The target was the mitochondrial Cx9C motif-containing protein 4 from Sordariomycetes, possibly a single domain of it.

Target sequence: MAPEEDIQAKPPCHPRACAIQDCLTKNSYNEARCQHLIDALYDCCDAFYRKNGDDASTVSCPKPNLLRLKLSQRQKEQARRAQ

Starting binder, a nanobody numbered sequentially along its chain: EVQLQASGGGFVQPGGSLRLSCAASGSTSGLFAIGWFRQAPGKEREFVSAIRADSSGTSYYADSVKGRFTISRDNSKNTVYLQMNSLRAEDTATYYCAPIKYYAGRSDIEYWGQGTQVTVSS

All structures and outcomes below were computed, and none was measured in a laboratory.

## Round 1: G105→R

Binder G105, in CDR3, only grazed target L24, Y29 and E31. The mutation G105→R was predicted to improve binding, and the variant became the template, the best design so far and the basis for further mutations. The arginine packed against target E31 and I38 and formed a salt bridge with E31, though it lay near the positive charge of target K70. An unfavorable approach between binder D108 and target E31 also disappeared. The side chain probably filled space that glycine had left empty.

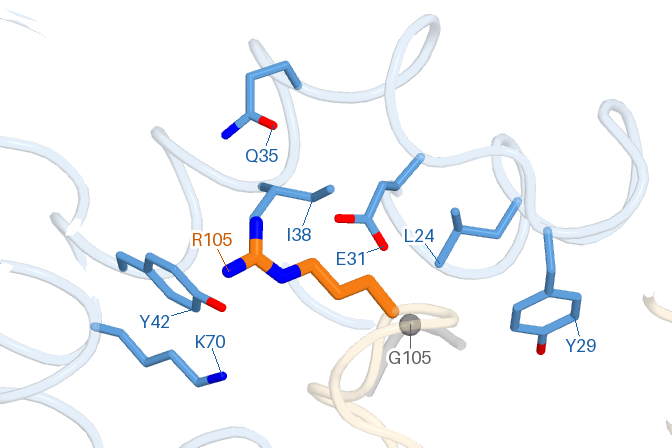
G105→R near target L24, E31, I38 and K70, with the old side chain gray, the new one orange and target residues blue. Only one of the repeated predictions is pictured each time, with dashes for its possible hydrogen bonds; some don't hold up in repeat predictions, and the text doesn't count them.

## Round 2: Y102→F

In CDR3, Y102 rested against target H14, A17 and V59, and its backbone hydrogen-bonded to target Q21. Y102→F was predicted to be neutral, so the template was unchanged. Phenylalanine kept all of these contacts except that with V59, suggesting that the ring mattered more than its hydroxyl.

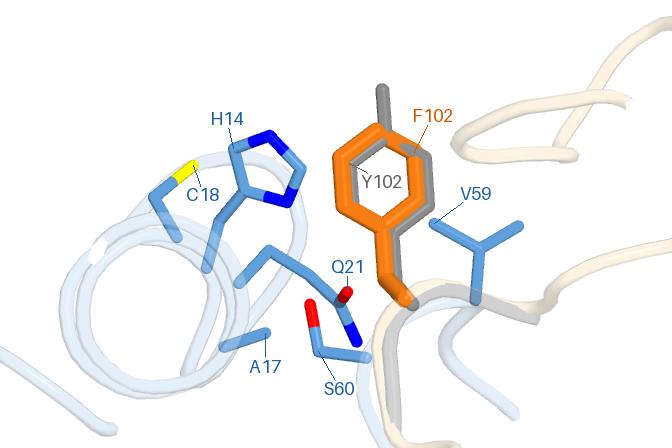
Y102→F with target H14, A17, Q21 and V59.

## Round 3: R105→N

R105→N replaced the arginine that packed on target E31 and I38 and paired with the charge of E31. Binding was predicted to be severely impaired, and arginine was retained. Asparagine hydrogen-bonded to target K70 but gave up the arginine's contacts. Binder F37 gained packing on target Y29, while binder F32 left target T25 and hydrogen bonds from binder A104 and S107 were lost. A short polar side chain was probably a poor partner for the hydrophobic I38.

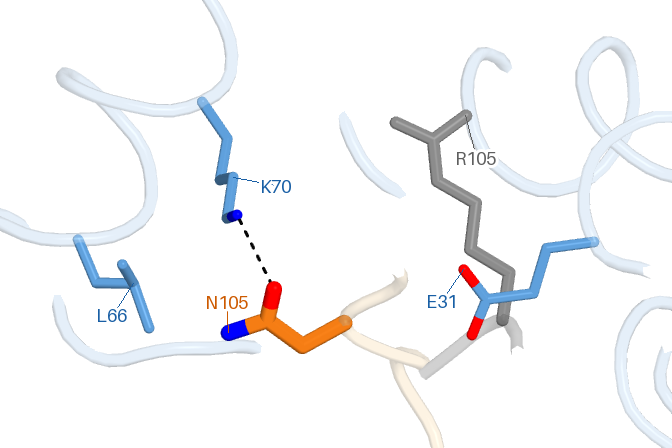
R105→N with target E31, L66 and K70, the old binder overlaid on the new pose.

## Round 4: K101→L

K101, in CDR3, engaged the target only through a backbone hydrogen bond to Q21. The K101→L variant was inferior by the score and was set aside. Leucine preserved that bond, so the contacts did not explain the decline.

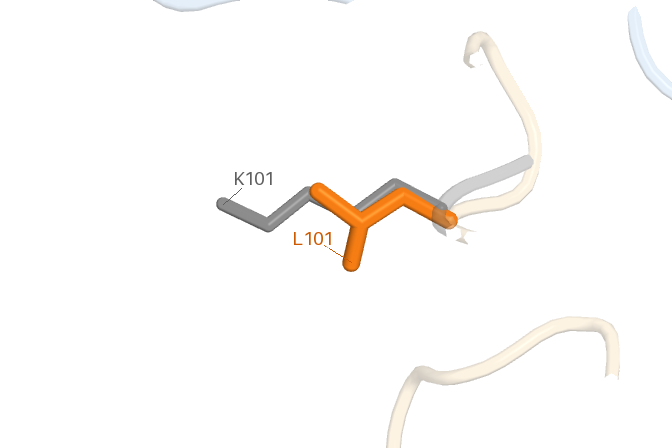
K101→L, with no target residue near enough to be drawn.

## Round 5: S107→F

The CDR3 residue S107 formed a hydrogen bond with target E31. S107→F was predicted to be strongly deleterious and was not adopted. The variant could not be placed on the target with confidence, so its contacts were unknown. A large ring may not have fitted in the space that serine occupied.

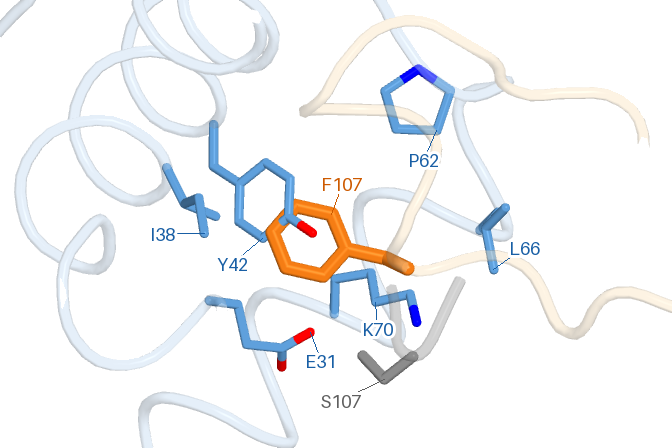
S107→F overlaid on the earlier design's pose, with target E31, Y42, L66 and K70.

## Round 6: F32→Y

F32→Y added a hydroxyl to a CDR1 ring that lay against Q21 and T25 on a target helix. The mutation was predicted to impair binding, and F32 stayed. Tyrosine still touched Q21 but no longer T25, while binder F37 picked up target Y29. The hydroxyl may have pushed the ring out of its seat on the helix.

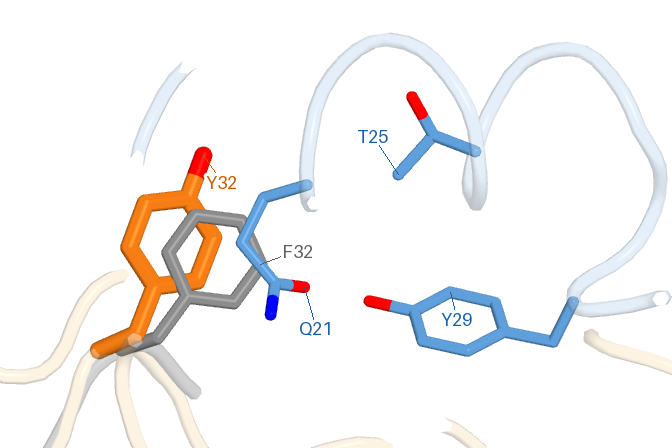
F32→Y with target Q21, T25 and Y29.

## Round 7: Y102→E

Y102→E put an acid in place of the ring covering target H14, A17 and V59. By the score, the variant was far inferior, and the template kept tyrosine. Glutamate retained the backbone bond to target Q21 and hydrogen-bonded to target H14 and S60. However, the packing was gone, as was the bond from binder K101 to Q21. Since phenylalanine had been tolerated, this patch appeared to favor an aromatic surface over extra polar contacts.

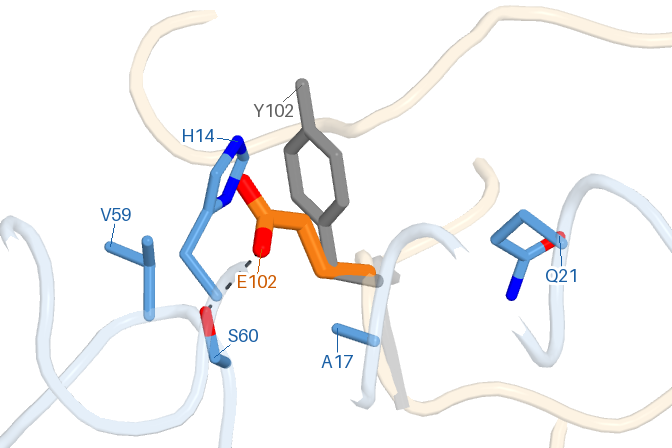
Y102→E with target H14, A17, V59 and S60.

## Round 8: I109→L

I109, in CDR3, had no persistent contact with the target. I109→L was predicted to weaken binding greatly and was discarded. Leucine made no steady contact either, but the binder shifted. Its framework residue F47 moved from target S28 to T25, and its Y103 reached target I20 and E31, while its F32 and I100 lost their hold on target T25 and Y29, respectively. Isoleucine may have supported the shape of CDR3.

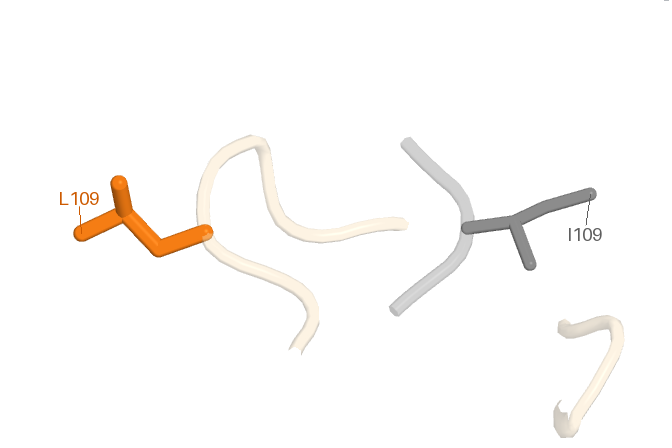
I109→L, the old binder overlaid on the new pose, with no target residue within drawing range.

## Round 9: R105→H

R105→H exchanged the arginine at target E31 and I38 for a shorter, mostly uncharged ring. This was predicted to be deleterious, leaving the template as it was. Histidine packed on target L24, E31 and I38 and hydrogen-bonded to E31 and Y42, and binder D108 also bonded to target Y42. These added contacts did not account for the outcome, although a rigid polar ring may have fitted the site less comfortably.

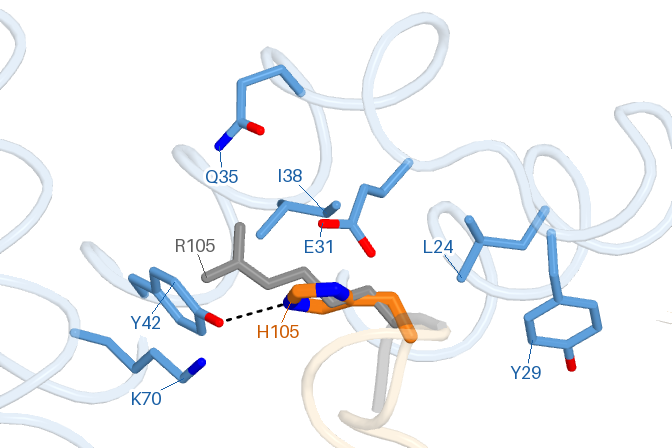
R105→H with target L24, E31, I38 and Y42.

## Round 10: Y103→N

The CDR3 ring of Y103 lay across a target loop formed by S60, C61 and P62. For Y103→N, a large loss of binding was predicted, and tyrosine was kept. No reliable binding pose emerged. Aromatic rings pack well against proline and backbone surfaces, and the small amide probably could not replace that anchor.

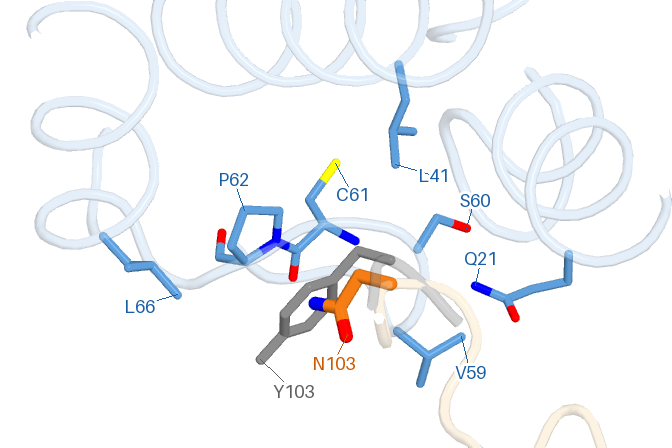
Y103→N with target S60, C61, P62 and nearby residues.

## Round 11: A104→V

A104, in CDR3, hydrogen-bonded through its backbone to target Q21. A104→V proved much inferior by the score and was dropped. The bond survived, but valine added no packing and binder F32 lost target T25. A branched side chain may have crowded the area around Q21.

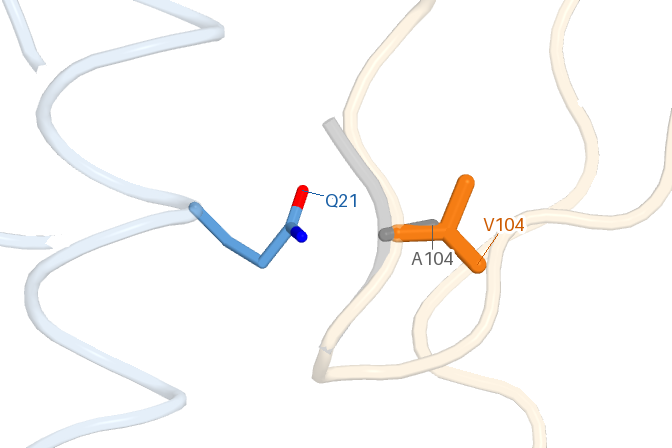
A104→V beside target Q21.

## Round 12: D108→F

D108, in CDR3, formed a salt bridge with target K70. D108→F was predicted to impair binding sharply, so the aspartate remained. Phenylalanine found no stable partner, and the pose changed. Binder F32, F37 and F47 gained contacts with target D22, Y29 and T25, respectively. Binder I100 left Y29, and the backbones of binder K101 and Y102 released target Q21. Either the lost charge or the added bulk could have been responsible.

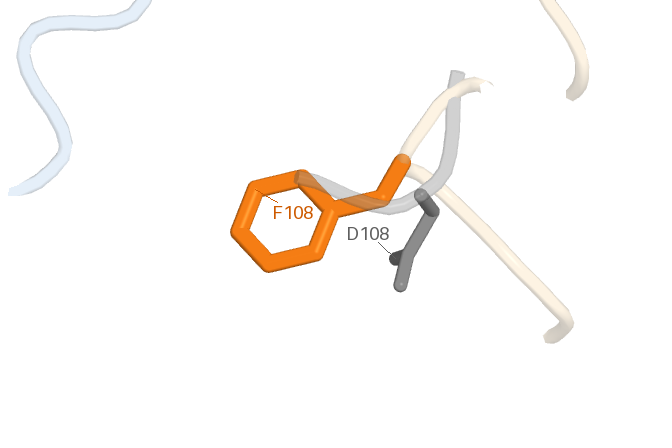
D108→F, the old binder overlaid on the new pose, with no target residue close enough to show.

## Round 13: D108→N

D108→N removed the charge facing target K70 while keeping nearly the same shape. The mutation was predicted to be highly deleterious and was not carried forward. Asparagine made no lasting target contact, and a new hydrogen bond from binder R105 to target Y42 did not compensate. With the preceding round, this pointed to the negative charge as the important feature.

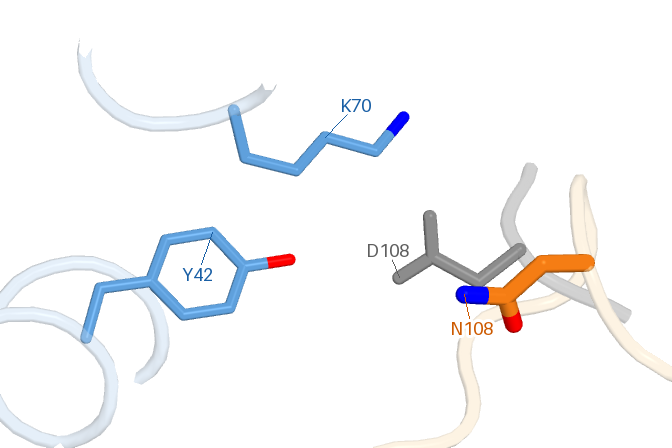
D108→N with target Y42 and K70.

## Round 14: K101→Y

K101→Y introduced a ring where only the backbone had contacted target Q21. Predicted binding declined, and the template retained lysine. As with leucine, the backbone bond persisted and no contact explained the result. Lysine's charge or flexibility may have helped indirectly.

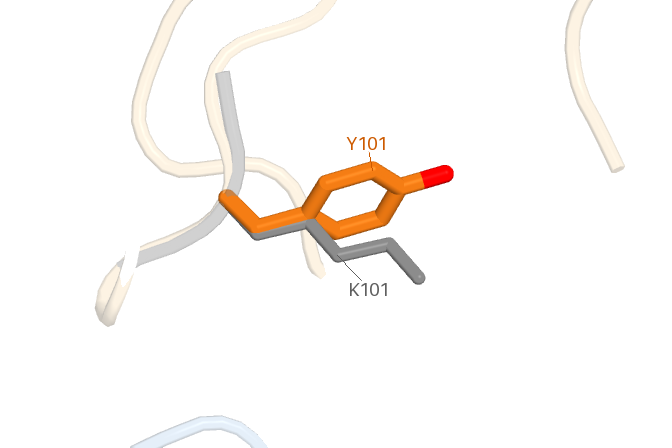
K101→Y, with no target residue close enough to appear.

## Round 15: I109→Y

I109→Y enlarged a side chain that had no regular partner on the target. The score placed this variant far below the template, which was kept. Tyrosine also lacked a steady contact; binder F32 lost target T25, and binder F37 gained target Y29. Both substitutions at 109 thus disturbed contacts elsewhere, consistent with a role in positioning the loop.

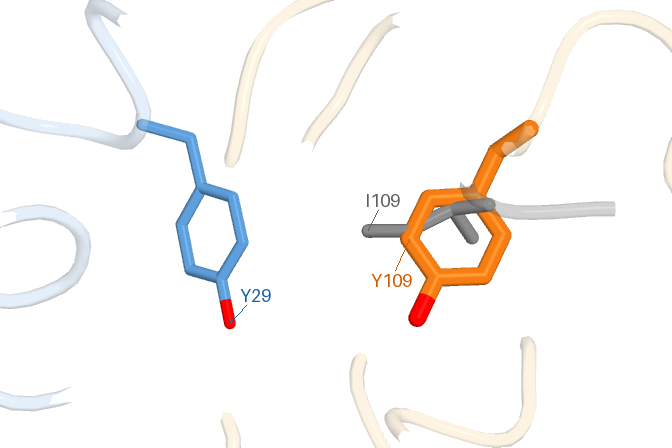
I109→Y near target Y29.

## Round 16: I100→L

The CDR3 side chain of I100 packed against target Y29. I100→L was predicted to impair binding and was not retained. Leucine still touched Y29, as binder F37 now did, and binder R105 gained packing on target L24 and a hydrogen bond to target Q35. These contacts offered no clear cause, though isoleucine's branching may have suited the Y29 ring better.

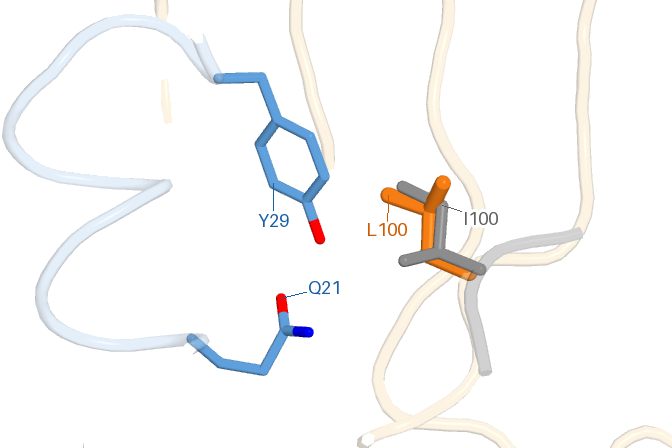
I100→L with target Q21 and Y29.

## Round 17: R106→I

In the template, the CDR3 residue R106 only brushed target Y29 and E31. The R106→I variant was markedly inferior by the score, and arginine stayed. Isoleucine packed on Y29 and made a backbone hydrogen bond to E31, so the contacts left the drop unexplained. A residue branched close to the backbone may have strained the loop.

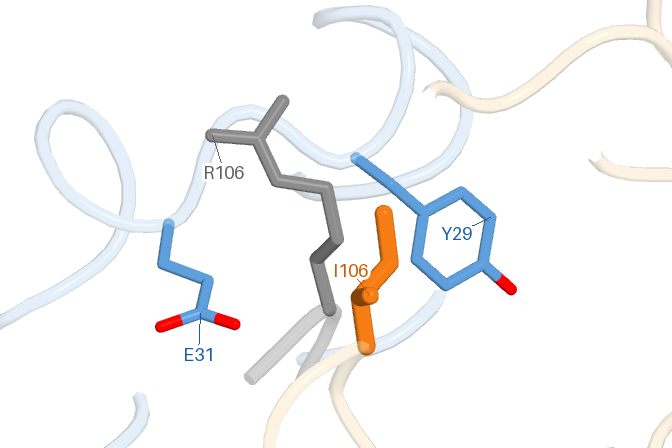
R106→I with target Y29 and E31.

## Round 18: R105→V

R105→V put a small hydrophobic residue in place of the arginine that packed on target E31 and I38, bridged to E31 and lay near target K70. The mutation was predicted to be beneficial, and the variant became the new template. Valine kept the packing and removed the like-charge approach to K70. The salt bridge was lost, as was the hydrogen bond from binder S107 to E31, so neither appeared essential. Compact nonpolar packing probably suited this site better than arginine's charge or the polar groups of asparagine and histidine.

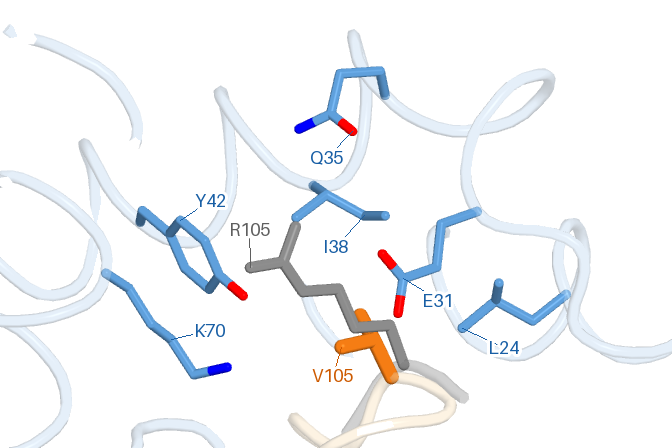
R105→V with target E31, I38, Y42 and K70.

## Round 19: I100→A

I100→A shortened the side chain resting on target Y29 to a methyl group. It was predicted to impair binding severely, and the template stood. The modelled complex was too uncertain for contacts to be assigned. Alanine was probably too small to cover Y29, which leucine had still reached at a lesser cost.

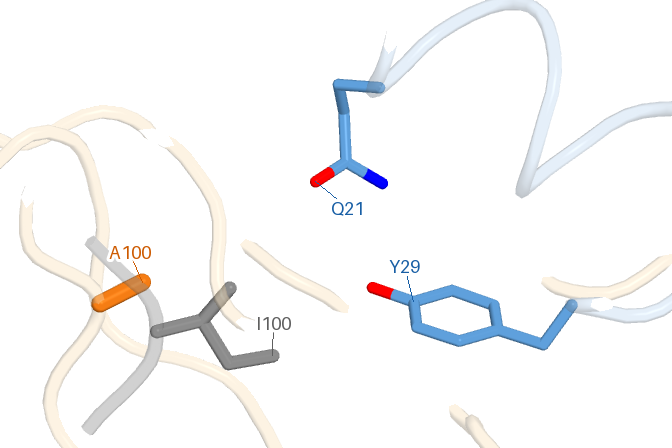
I100→A with target Q21 and Y29.

## Final design and target preferences

The best design came from round 18 and differed from the start only by G105→V. Its interface was modelled with confidence, and it was predicted to bind far better than the starting nanobody.

Final sequence: EVQLQASGGGFVQPGGSLRLSCAASGSTSGLFAIGWFRQAPGKEREFVSAIRADSSGTSYYADSVKGRFTISRDNSKNTVYLQMNSLRAEDTATYYCAPIKYYAVRSDIEYWGQGTQVTVSS

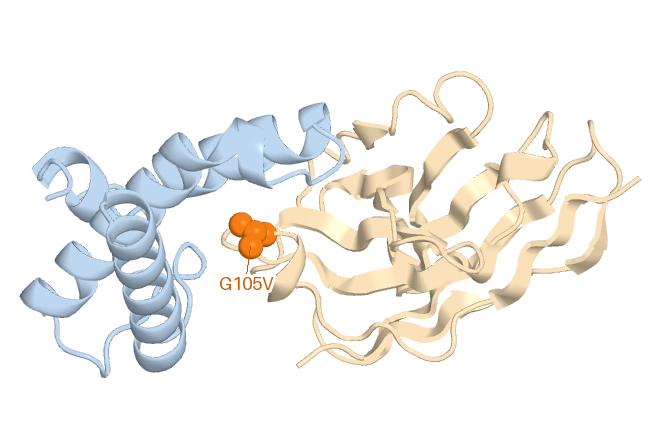
The final complex, with the target pale blue, the binder pale orange and the side chain that differs from the start as orange spheres.

The predictions favored an interface carried mainly by CDR3. They preferred an aromatic ring at binder 102, either tyrosine or phenylalanine, over target H14 and A17, and tyrosine at 103 against the target's S60–P62 loop. Isoleucine at 100 suited target Y29, compact valine at 105 suited target E31 and I38, and a negative charge at 108 suited target K70. Binder backbone bonds from 102 and 104 to target Q21, and from 106 to target E31, held the loop in the model.

Outside CDR3, phenylalanine was preferred to tyrosine at binder 32, against target Q21 and T25. Framework F47 packed on target S28 and Y29, and framework Y60 on target T25, though neither was varied.

The predictions argued against smaller polar residues at binder 102 and 103, shortening 100, neutralizing 108 and adding bulk at 104 or 107. They also favored keeping binder K101, R106 and I109, despite the limited side-chain contact these had with the target when tested. Extra hydrogen bonds did not by themselves improve predicted binding, and side chains that fitted while preserving the existing packing fared best.